# Fitting an antibody to glycerol dehydratase

Let's begin with the surface that our antibody Fv covered on its target, a glycerol dehydratase from Bacillota. The heavy chain faced the helical residues W49 and N53 and a loop bearing two opposite charges, R73 and D76. The light chain lay across the more hydrophobic M72, L75, Y79 and I81 and reached toward K105 and A107.

Every structure and verdict here came from computation, with no affinity ever measured.

The target sequence: MIIKKPSIFIYTNEPDSAALKETCAGIEEEGLFFELKEMEKSALDELAWHAANDSMLGSGIGIRGNHIALQMRGLDKGYNIQSYQNPTKEQCRKLGANSARAIKKLAFKE

The starting antibody: VH: DVQLQESGPGLVKPSQSLSLTCTVTGYSITSYGDFNWIRQFPGNKLEWMGYIDFKGITAYNPSLKSRISITRDTSKNQFFLQLNSVTTEDTATYYCAIFRTKHQYWGQGTLVTVSA VL: DIVLTQSPTIMSVSPGEKVTLTCSASSSVAKVLIYWYQQKPGSSPKVWIYSASNLASGVPARFSGSGSGTSYSLTISSMEAEDAASYFCLQRSPLSDTFGGGTKLELK

In silico complex, binder last:
Amino acid sequence: MIIKKPSIFIYTNEPDSAALKETCAGIEEEGLFFELKEMEKSALDELAWHAANDSMLGSGIGIRGNHIALQMRGLDKGYNIQSYQNPTKEQCRKLGANSARAIKKLAFKE
Amino acid sequence: DVQLQESGPGLVKPSQSLSLTCTVTGYSITSYGDFNWIRQFPGNKLEWMGYIDFKGITAYNPSLKSRISITRDTSKNQFFLQLNSVTTEDTATYYCAIFRTKHQYWGQGTLVTVSA
Amino acid sequence: DIVLTQSPTIMSVSPGEKVTLTCSASSSVAKVLIYWYQQKPGSSPKVWIYSASNLASGVPARFSGSGSGTSYSLTISSMEAEDAASYFCLQRSPLSDTFGGGTKLELK
């Protein structure tokens, strides 16, 4: 029997490479797994919503170009937990960490 | 118009199982949302018990996880609560509810008394 | 789990006075996950405020919600007799929601 490890999903569409790298690093620092999927043309809110609802952990991130959003399952599209346009590397790192901290029920990094 | 109605026995003996049905009209239980069970104890404290979501995936309150099961029948547009090994501490009013972000729909609640 | 603390358990207020109800979380919760409910005897809880600050449909404008992080408030600018009820906060987390213990608001 193969058990797939629960992961935070990151759905991307032409993501800024530095934003993606820092977001992944943020998740890794918190000790959870992530899965990446490049998607066809989709709005940021669609990417984040589907990532969250497809994840067994219920935590998902959308990255479209230099826009990033953190979403949770059970929320309607557009009601994102956090979102940034043109995020700094630090903001991407913290958002990635927060995707894991939400699952672990820890305080968000500011 | 969305309506939820809880139904089931109002009296359950200790060590038995509590079984409730939520019948939903005006909203499909396969539409987006969380389909929840919530209980309210004497003294008014509220406790979220768990949900079954639109995909049929469940989540449970950790304090209940060994005793609770939430299931559904999409053909009847109903979802169900089973709570095993009840004690008098499980006496409460039980609500079913649909959670979306902006809107929530609640049943009127049903009292279940656990008594010898 | 995230613990939500509401104090005091009972609050008595005269008509026309400003009311502030508080909900303190044991760890930071995003605003979008914070709800307030009003409940009158014999009725189920009703969503009063969603996403920390948005009034549910039909809620009088004298109500407002505010807060961030670990501290959230429901405010009534001028107490009316119909506002006497129990008020609960809720946080929605993936896979686990928790309610606050509630504050019973009474008319003096």

H: and L: mark the antibody's heavy and light chains, and residues without a prefix belong to the target. Numbering is sequential along each chain. Each variant was compared with its parent, the best design up to that point.

## 1. H:Y32→E

H:Y32, in CDR-H1, rested against W49, N53, G74 and L75, hydrogen-bonding to W49 and the G74 and L75 backbone. Applied to this binder, glutamate was predicted to be detrimental to binding. It kept only the packing against W49, probably because a small charged group could not replace a broad ring.

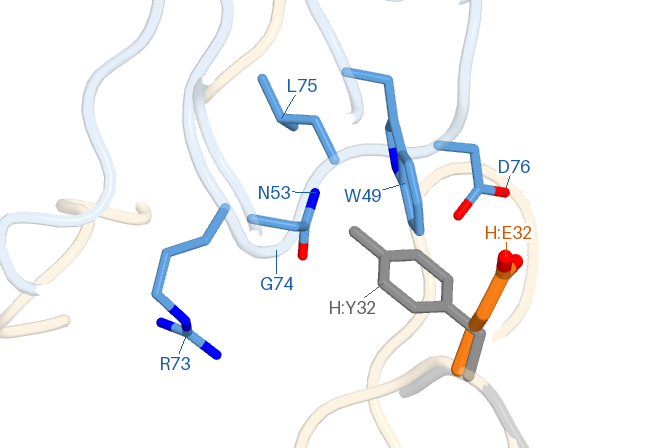
H:Y32→E beside W49, N53, G74 and L75, with the old side chain gray, the new one orange and target residues blue. Only one of the repeated predictions is pictured each time, with dashes for its possible hydrogen bonds; the text follows the consensus of the predictions, so the two can differ.

## 2. H:Y32→R + H:D53→L + L:P94→D + L:S96→V

Besides that tyrosine, this variant replaced H:D53, which grazed R73, L:P94, which lay against M72, and L:S96, which brushed K105. The model suggested it might well bind far less tightly than the parent. No reliable pose emerged, so we cannot single out a cause.

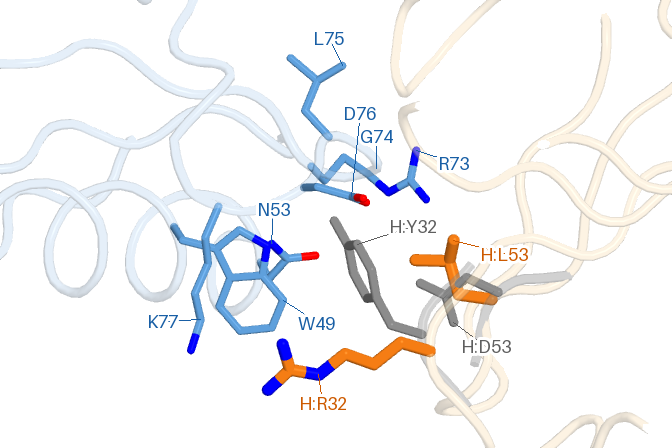
H:Y32→R + H:D53→L, overlaid on the parent's pose near W49, N53 and R73.

## 3. L:A30→M

L:A30, in CDR-L1, touched only I81. The prediction for methionine read: probably a better binder. This variant became the parent. The longer side chain reached Q82 and F108 as well as I81, apparently filling space that alanine had left open. Nearby, L:L33 gained contact with M72, and L:P94 with G58 and A102.

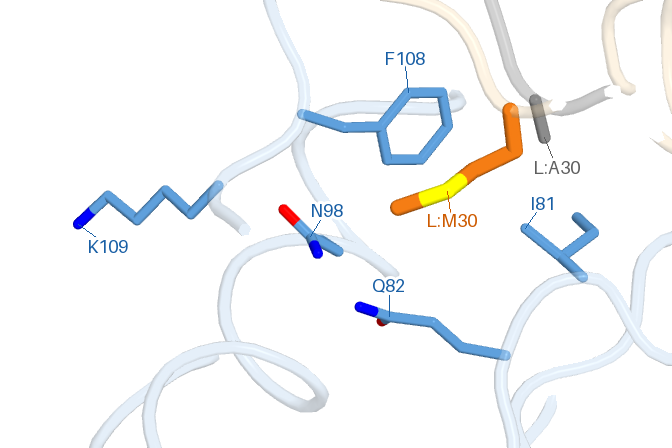
L:A30→M with I81, Q82 and F108.

## 4. H:D34→S + H:D53→S + L:S27→L + L:L33→A

H:D34 formed a salt bridge with R73, which H:D53 grazed. L:S27 touched A107, and L:L33 sat against M72, I81 and F108. Against the parent, these replacements were predicted to leave a poorer binder. L:L27 found K105 and L106, but H:S34 and L:A33 made no lasting contact. Lost hydrophobic packing was a plausible cause, though it was not tested alone.

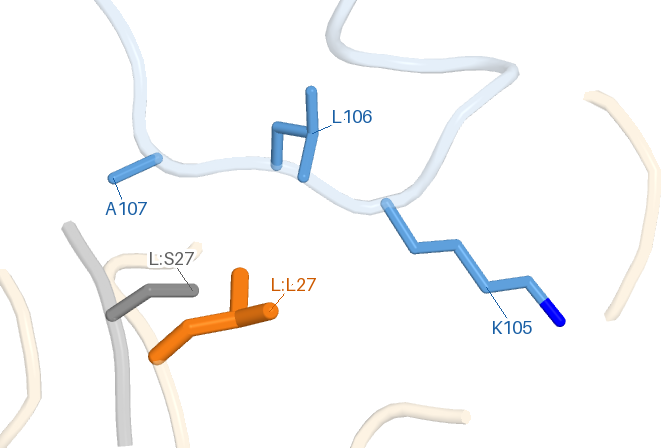
L:S27→L alongside K105, L106 and A107.

## 5. H:F54→S

H:F54, in CDR-H2, only skimmed N53. Serine was evaluated for its effect on binding, and the computed call was strongly unfavorable. It just reached R73, and neighboring contacts shifted: H:D53 paired with R73, while H:Y32 lost its hydrogen bonds to W49 and N53. Perhaps the ring had helped position these loops.

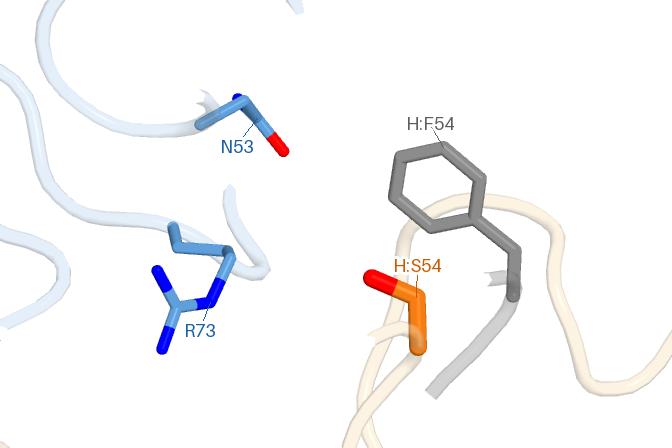
H:F54→S near N53 and R73.

## 6. H:R100→G

H:R100, in CDR-H3, made a salt bridge with D76. In this binder, glycine was predicted to be highly detrimental to binding. Only a faint contact with G74 was left. Losing the charge pair was the likely cost, and glycine may also have loosened the loop.

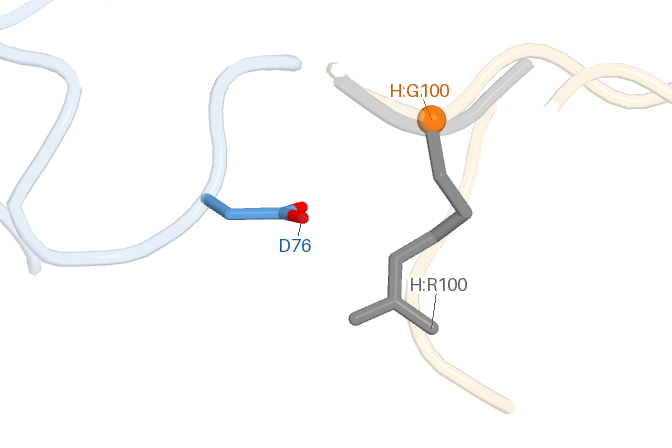
H:R100→G opposite D76.

## 7. L:M30→L

L:M30 spanned I81, Q82 and F108. Taken alone, the model suggested, the leucine variant might well bind less tightly than the parent. Leucine kept I81 and F108 but missed Q82. Being hydrophobic was apparently not enough, and methionine's longer, unbranched shape may have fitted better.

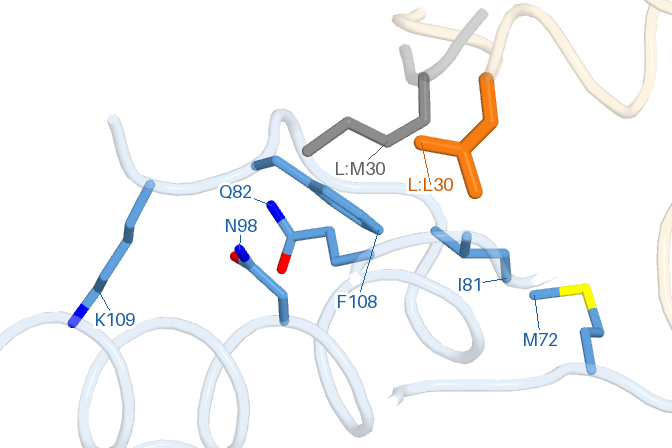
L:M30→L among I81, Q82 and F108.

## 8. H:D34→T

Now consider H:D34 by itself, the salt-bridge partner of R73. The prediction for threonine read: probably a neutral change. The parent stayed. Threonine only brushed G74, but H:D53 formed its own salt bridge with R73, so one aspartate seemed able to cover for the other.

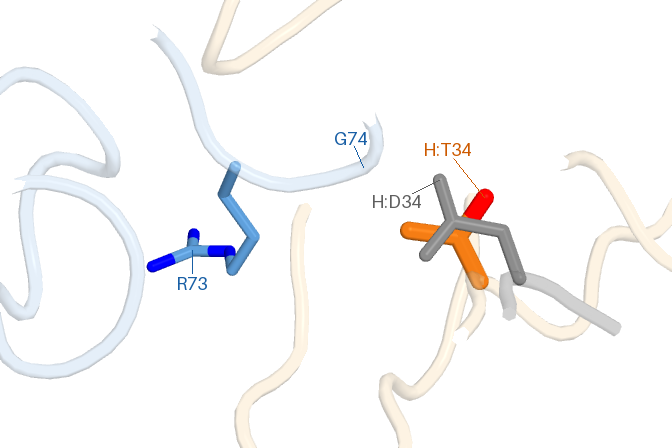
H:D34→T beside R73 and G74.

## 9. H:Y51→R + H:D53→F + L:S27→R + L:S28→R

H:Y51 leaned on R73 and hydrogen-bonded to it, with H:D53 close by. Both serines touched A107, and L:S28 shared a backbone hydrogen bond with F108. Against the parent, the set was predicted to leave binding about unchanged, and it was not kept.

L:R27 bonded to the K105 backbone, L:R28 paired with E110, and H:F53 lay against R73. However, H:R51 made no stable contact and H:D34 lost its salt bridge, so gains and losses may have cancelled.

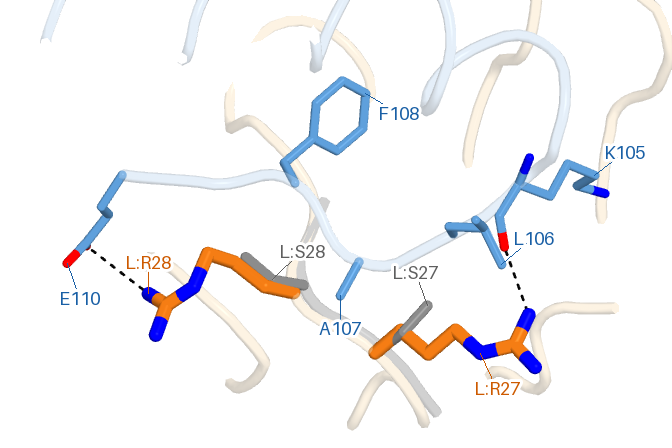
L:S27→R + L:S28→R with K105, A107, F108 and E110.

## 10. H:D53→G + H:R100→Y + H:T101→I + L:L33→Q

H:D53 grazed R73, and H:R100 paired with D76. H:T101 touched D76 and Y79 and bonded to the D76 backbone, while L:L33 covered M72, I81 and F108. The combination was evaluated for binding, and the computed call was strongly unfavorable.

H:G53 touched nothing, H:Y100 met W49, H:I101 merely rested on D76, and L:Q33 kept only I81. Giving up the polar hold on D76 probably contributed, along with thinner hydrophobic packing.

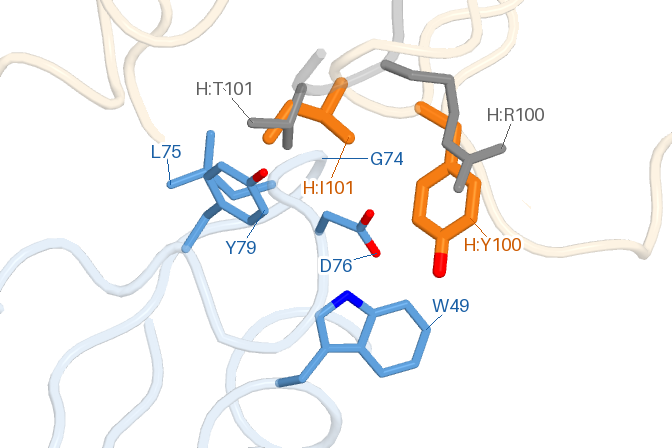
H:R100→Y + H:T101→I near W49, D76 and Y79.

## 11. H:Y51→S + H:K55→I + H:R100→E + L:S96→N

H:Y51 hydrogen-bonded to R73, H:K55 to the N53 backbone and L:S96 to K105, while H:R100 paired with D76. Applied together, the replacements were predicted to be severely detrimental to binding. The antibody could not be placed with confidence. Glutamate may have repelled D76, but any of the replacements could have contributed.

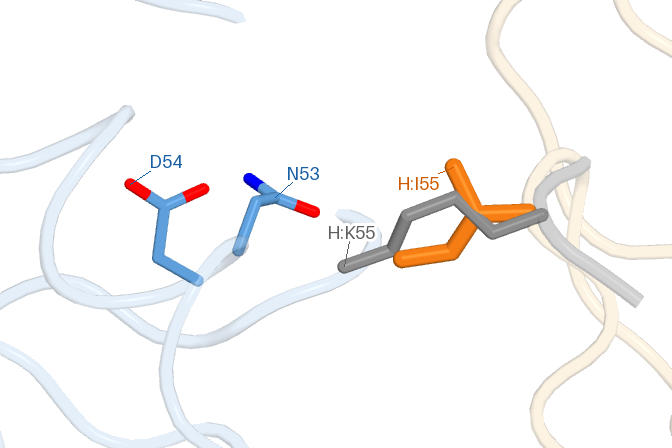
H:K55→I, overlaid on the parent's pose beside N53 and D54.

## 12. L:L95→F

L:L95, in CDR-L3, lightly brushed M56, L57 and R73. By prediction, the phenylalanine variant might well bind as tightly as the parent, which was retained. The ring settled against L57, but contacts elsewhere, including that of L:P94 with G58, disappeared and possibly offset the gain.

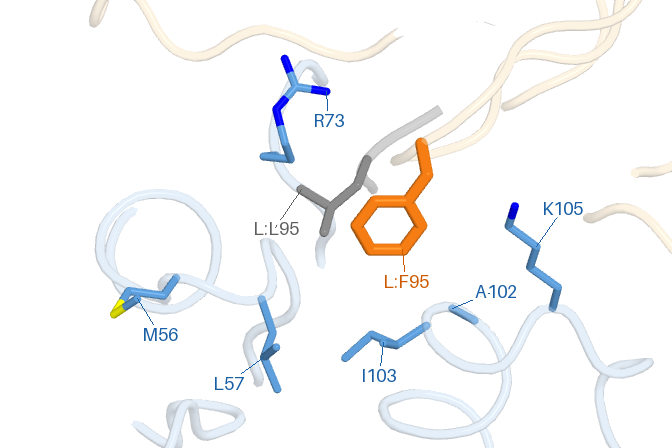
L:L95→F with M56, L57 and R73.

## 13. H:F54→T

We came back to H:F54 and its glancing contact with N53. The prediction for threonine read: probably a much worse binder. Like serine, it barely reached R73, and H:Y32 again lost contact with N53. The pair of results suggested a structural role for the ring, since its direct contacts did not explain so large an effect.

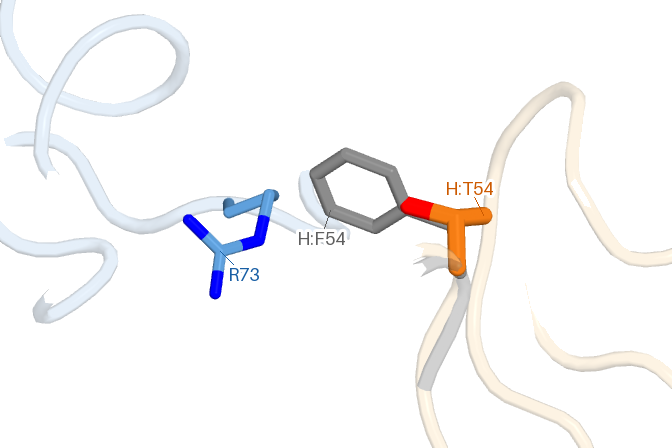
H:F54→T near R73, with the parent overlaid on the variant's pose.

## 14. L:M30→D

Here aspartate replaced the methionine lying against I81, Q82 and F108. Against the parent, it was predicted to leave a far poorer binder. There was no dependable pose to inspect, but burying a charge beside isoleucine and phenylalanine would likely be costly.

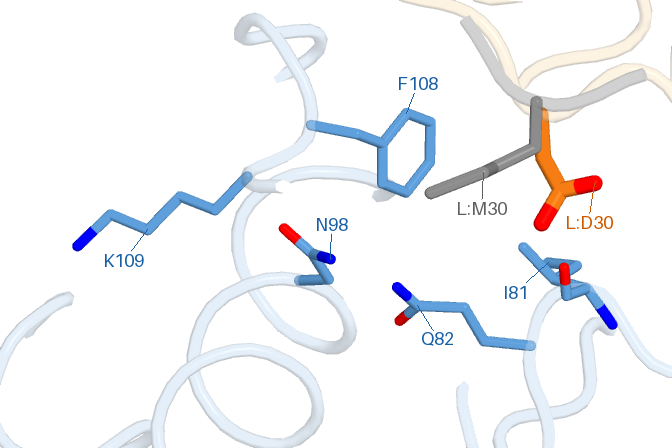
L:M30→D, overlaid on the parent's pose among I81, Q82 and F108.

## 15. L:S51→T

L:S51, in CDR-L2, scarcely reached Y79. Threonine was evaluated for its effect on binding, and the computed call was favorable. It joined L:M30 in the new parent. Threonine sat against Y79, presumably helped by its extra methyl group, and H:R100 added packing against D76.

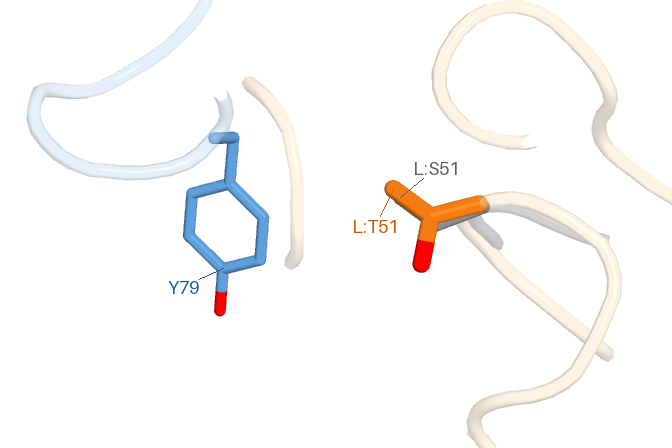
L:S51→T beside Y79.

## 16. H:R100→N

H:R100 now both pressed against D76 and formed a salt bridge with it. Applied to this binder, asparagine was predicted to be detrimental to binding. It only grazed G74 and D76. Like glycine, it seemed to lack the necessary reach and charge.

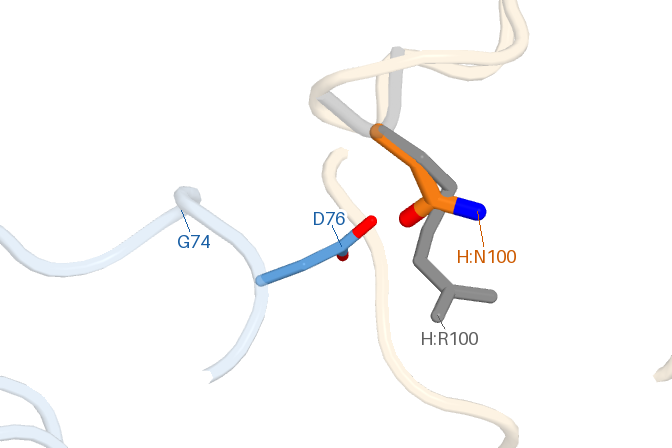
H:R100→N with G74 and D76.

## 17. H:D34→H + H:R100→N + H:T101→I + L:L33→I

H:D34 and H:R100 formed salt bridges with R73 and D76 respectively. H:T101 held D76 and Y79, and L:L33 covered M72, I81 and F108. The model suggested this variant might well bind far less tightly than the parent. No trustworthy pose emerged. H:R100→N had already been unfavorable alone, and the other replacements may have deepened the loss.

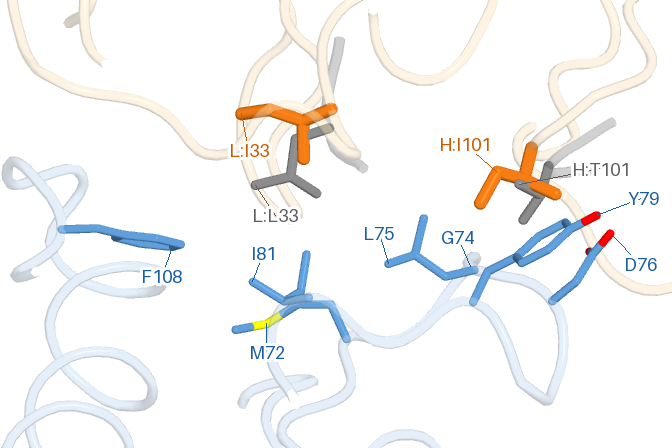
H:T101→I + L:L33→I, overlaid on the parent's pose near M72, D76, Y79 and I81.

## 18. H:Y32→F + H:D34→L + L:S93→G + L:D97→N

H:Y32 packed against and hydrogen-bonded with W49, N53, G74 and L75, and H:D34 paired with R73. L:S93 brushed M72, A102 and K105, while L:D97 had no lasting contact. The prediction read: probably a better binder. All these replacements were kept.

H:F32 gave up the hydrogen bonds but lay against W49, G74, L75 and D76. H:L34 covered R73 and G74, H:D53 took over the salt bridge, and H:F54 reached W49. L:G93 only grazed M72, and L:N97 stayed out of steady contact. Better nonpolar packing was a plausible explanation, but no single replacement could be credited.

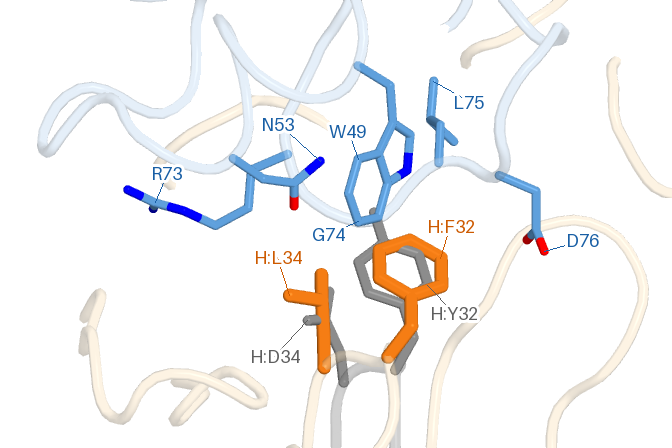
H:Y32→F + H:D34→L with W49, R73, G74, L75 and D76.

## What this target wants from a binder

Variant 18 was the best design overall and was predicted to bind far better than the start, with a confidently modelled interface. It carried H:Y32→F + H:D34→L + L:A30→M + L:S51→T + L:S93→G + L:D97→N.

Its sequence: VH: DVQLQESGPGLVKPSQSLSLTCTVTGYSITSFGLFNWIRQFPGNKLEWMGYIDFKGITAYNPSLKSRISITRDTSKNQFFLQLNSVTTEDTATYYCAIFRTKHQYWGQGTLVTVSA VL: DIVLTQSPTIMSVSPGEKVTLTCSASSSVMKVLIYWYQQKPGSSPKVWIYTASNLASGVPARFSGSGSGTSYSLTISSMEAEDAASYFCLQRGPLSNTFGGGTKLELK

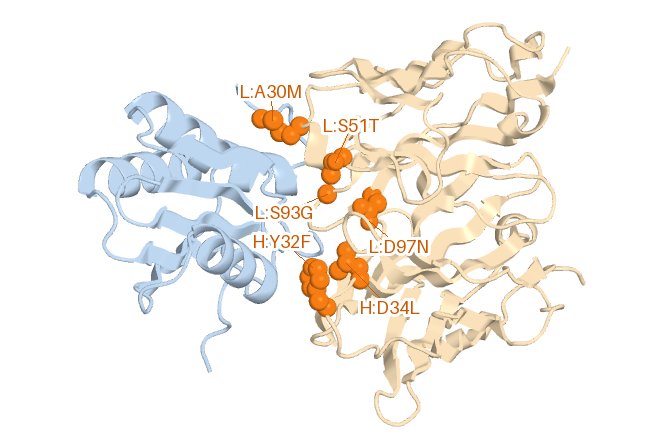
The whole final complex, with the target pale blue, the binder pale orange and side chains that differ from the start as orange spheres.

So what should we take away? On the heavy chain, the predictions favored arginine at H:100 facing D76, with H:T101 hydrogen-bonding alongside it. They favored aromatic rings at H:32 and H:54, near W49, though the best design managed without the tyrosine hydroxyl. R73 appeared to accept an aspartate from either H:34 or H:53, which left room for leucine at H:34.

On the light chain, they favored methionine at L:30, spanning I81, Q82 and F108, and threonine at L:51 against Y79. L:V32, L:L33 and L:P94 completed the hydrophobic contact.

The predictions argued against acidic side chains at L:30 or H:32, small polar ones at H:54, and every replacement tried at H:100. Extra contacts at the edge, with L57 or E110, brought no net gain in the variants that made them. Overall, they favored a snug nonpolar fit, with an opposite charge supplied for each of R73 and D76.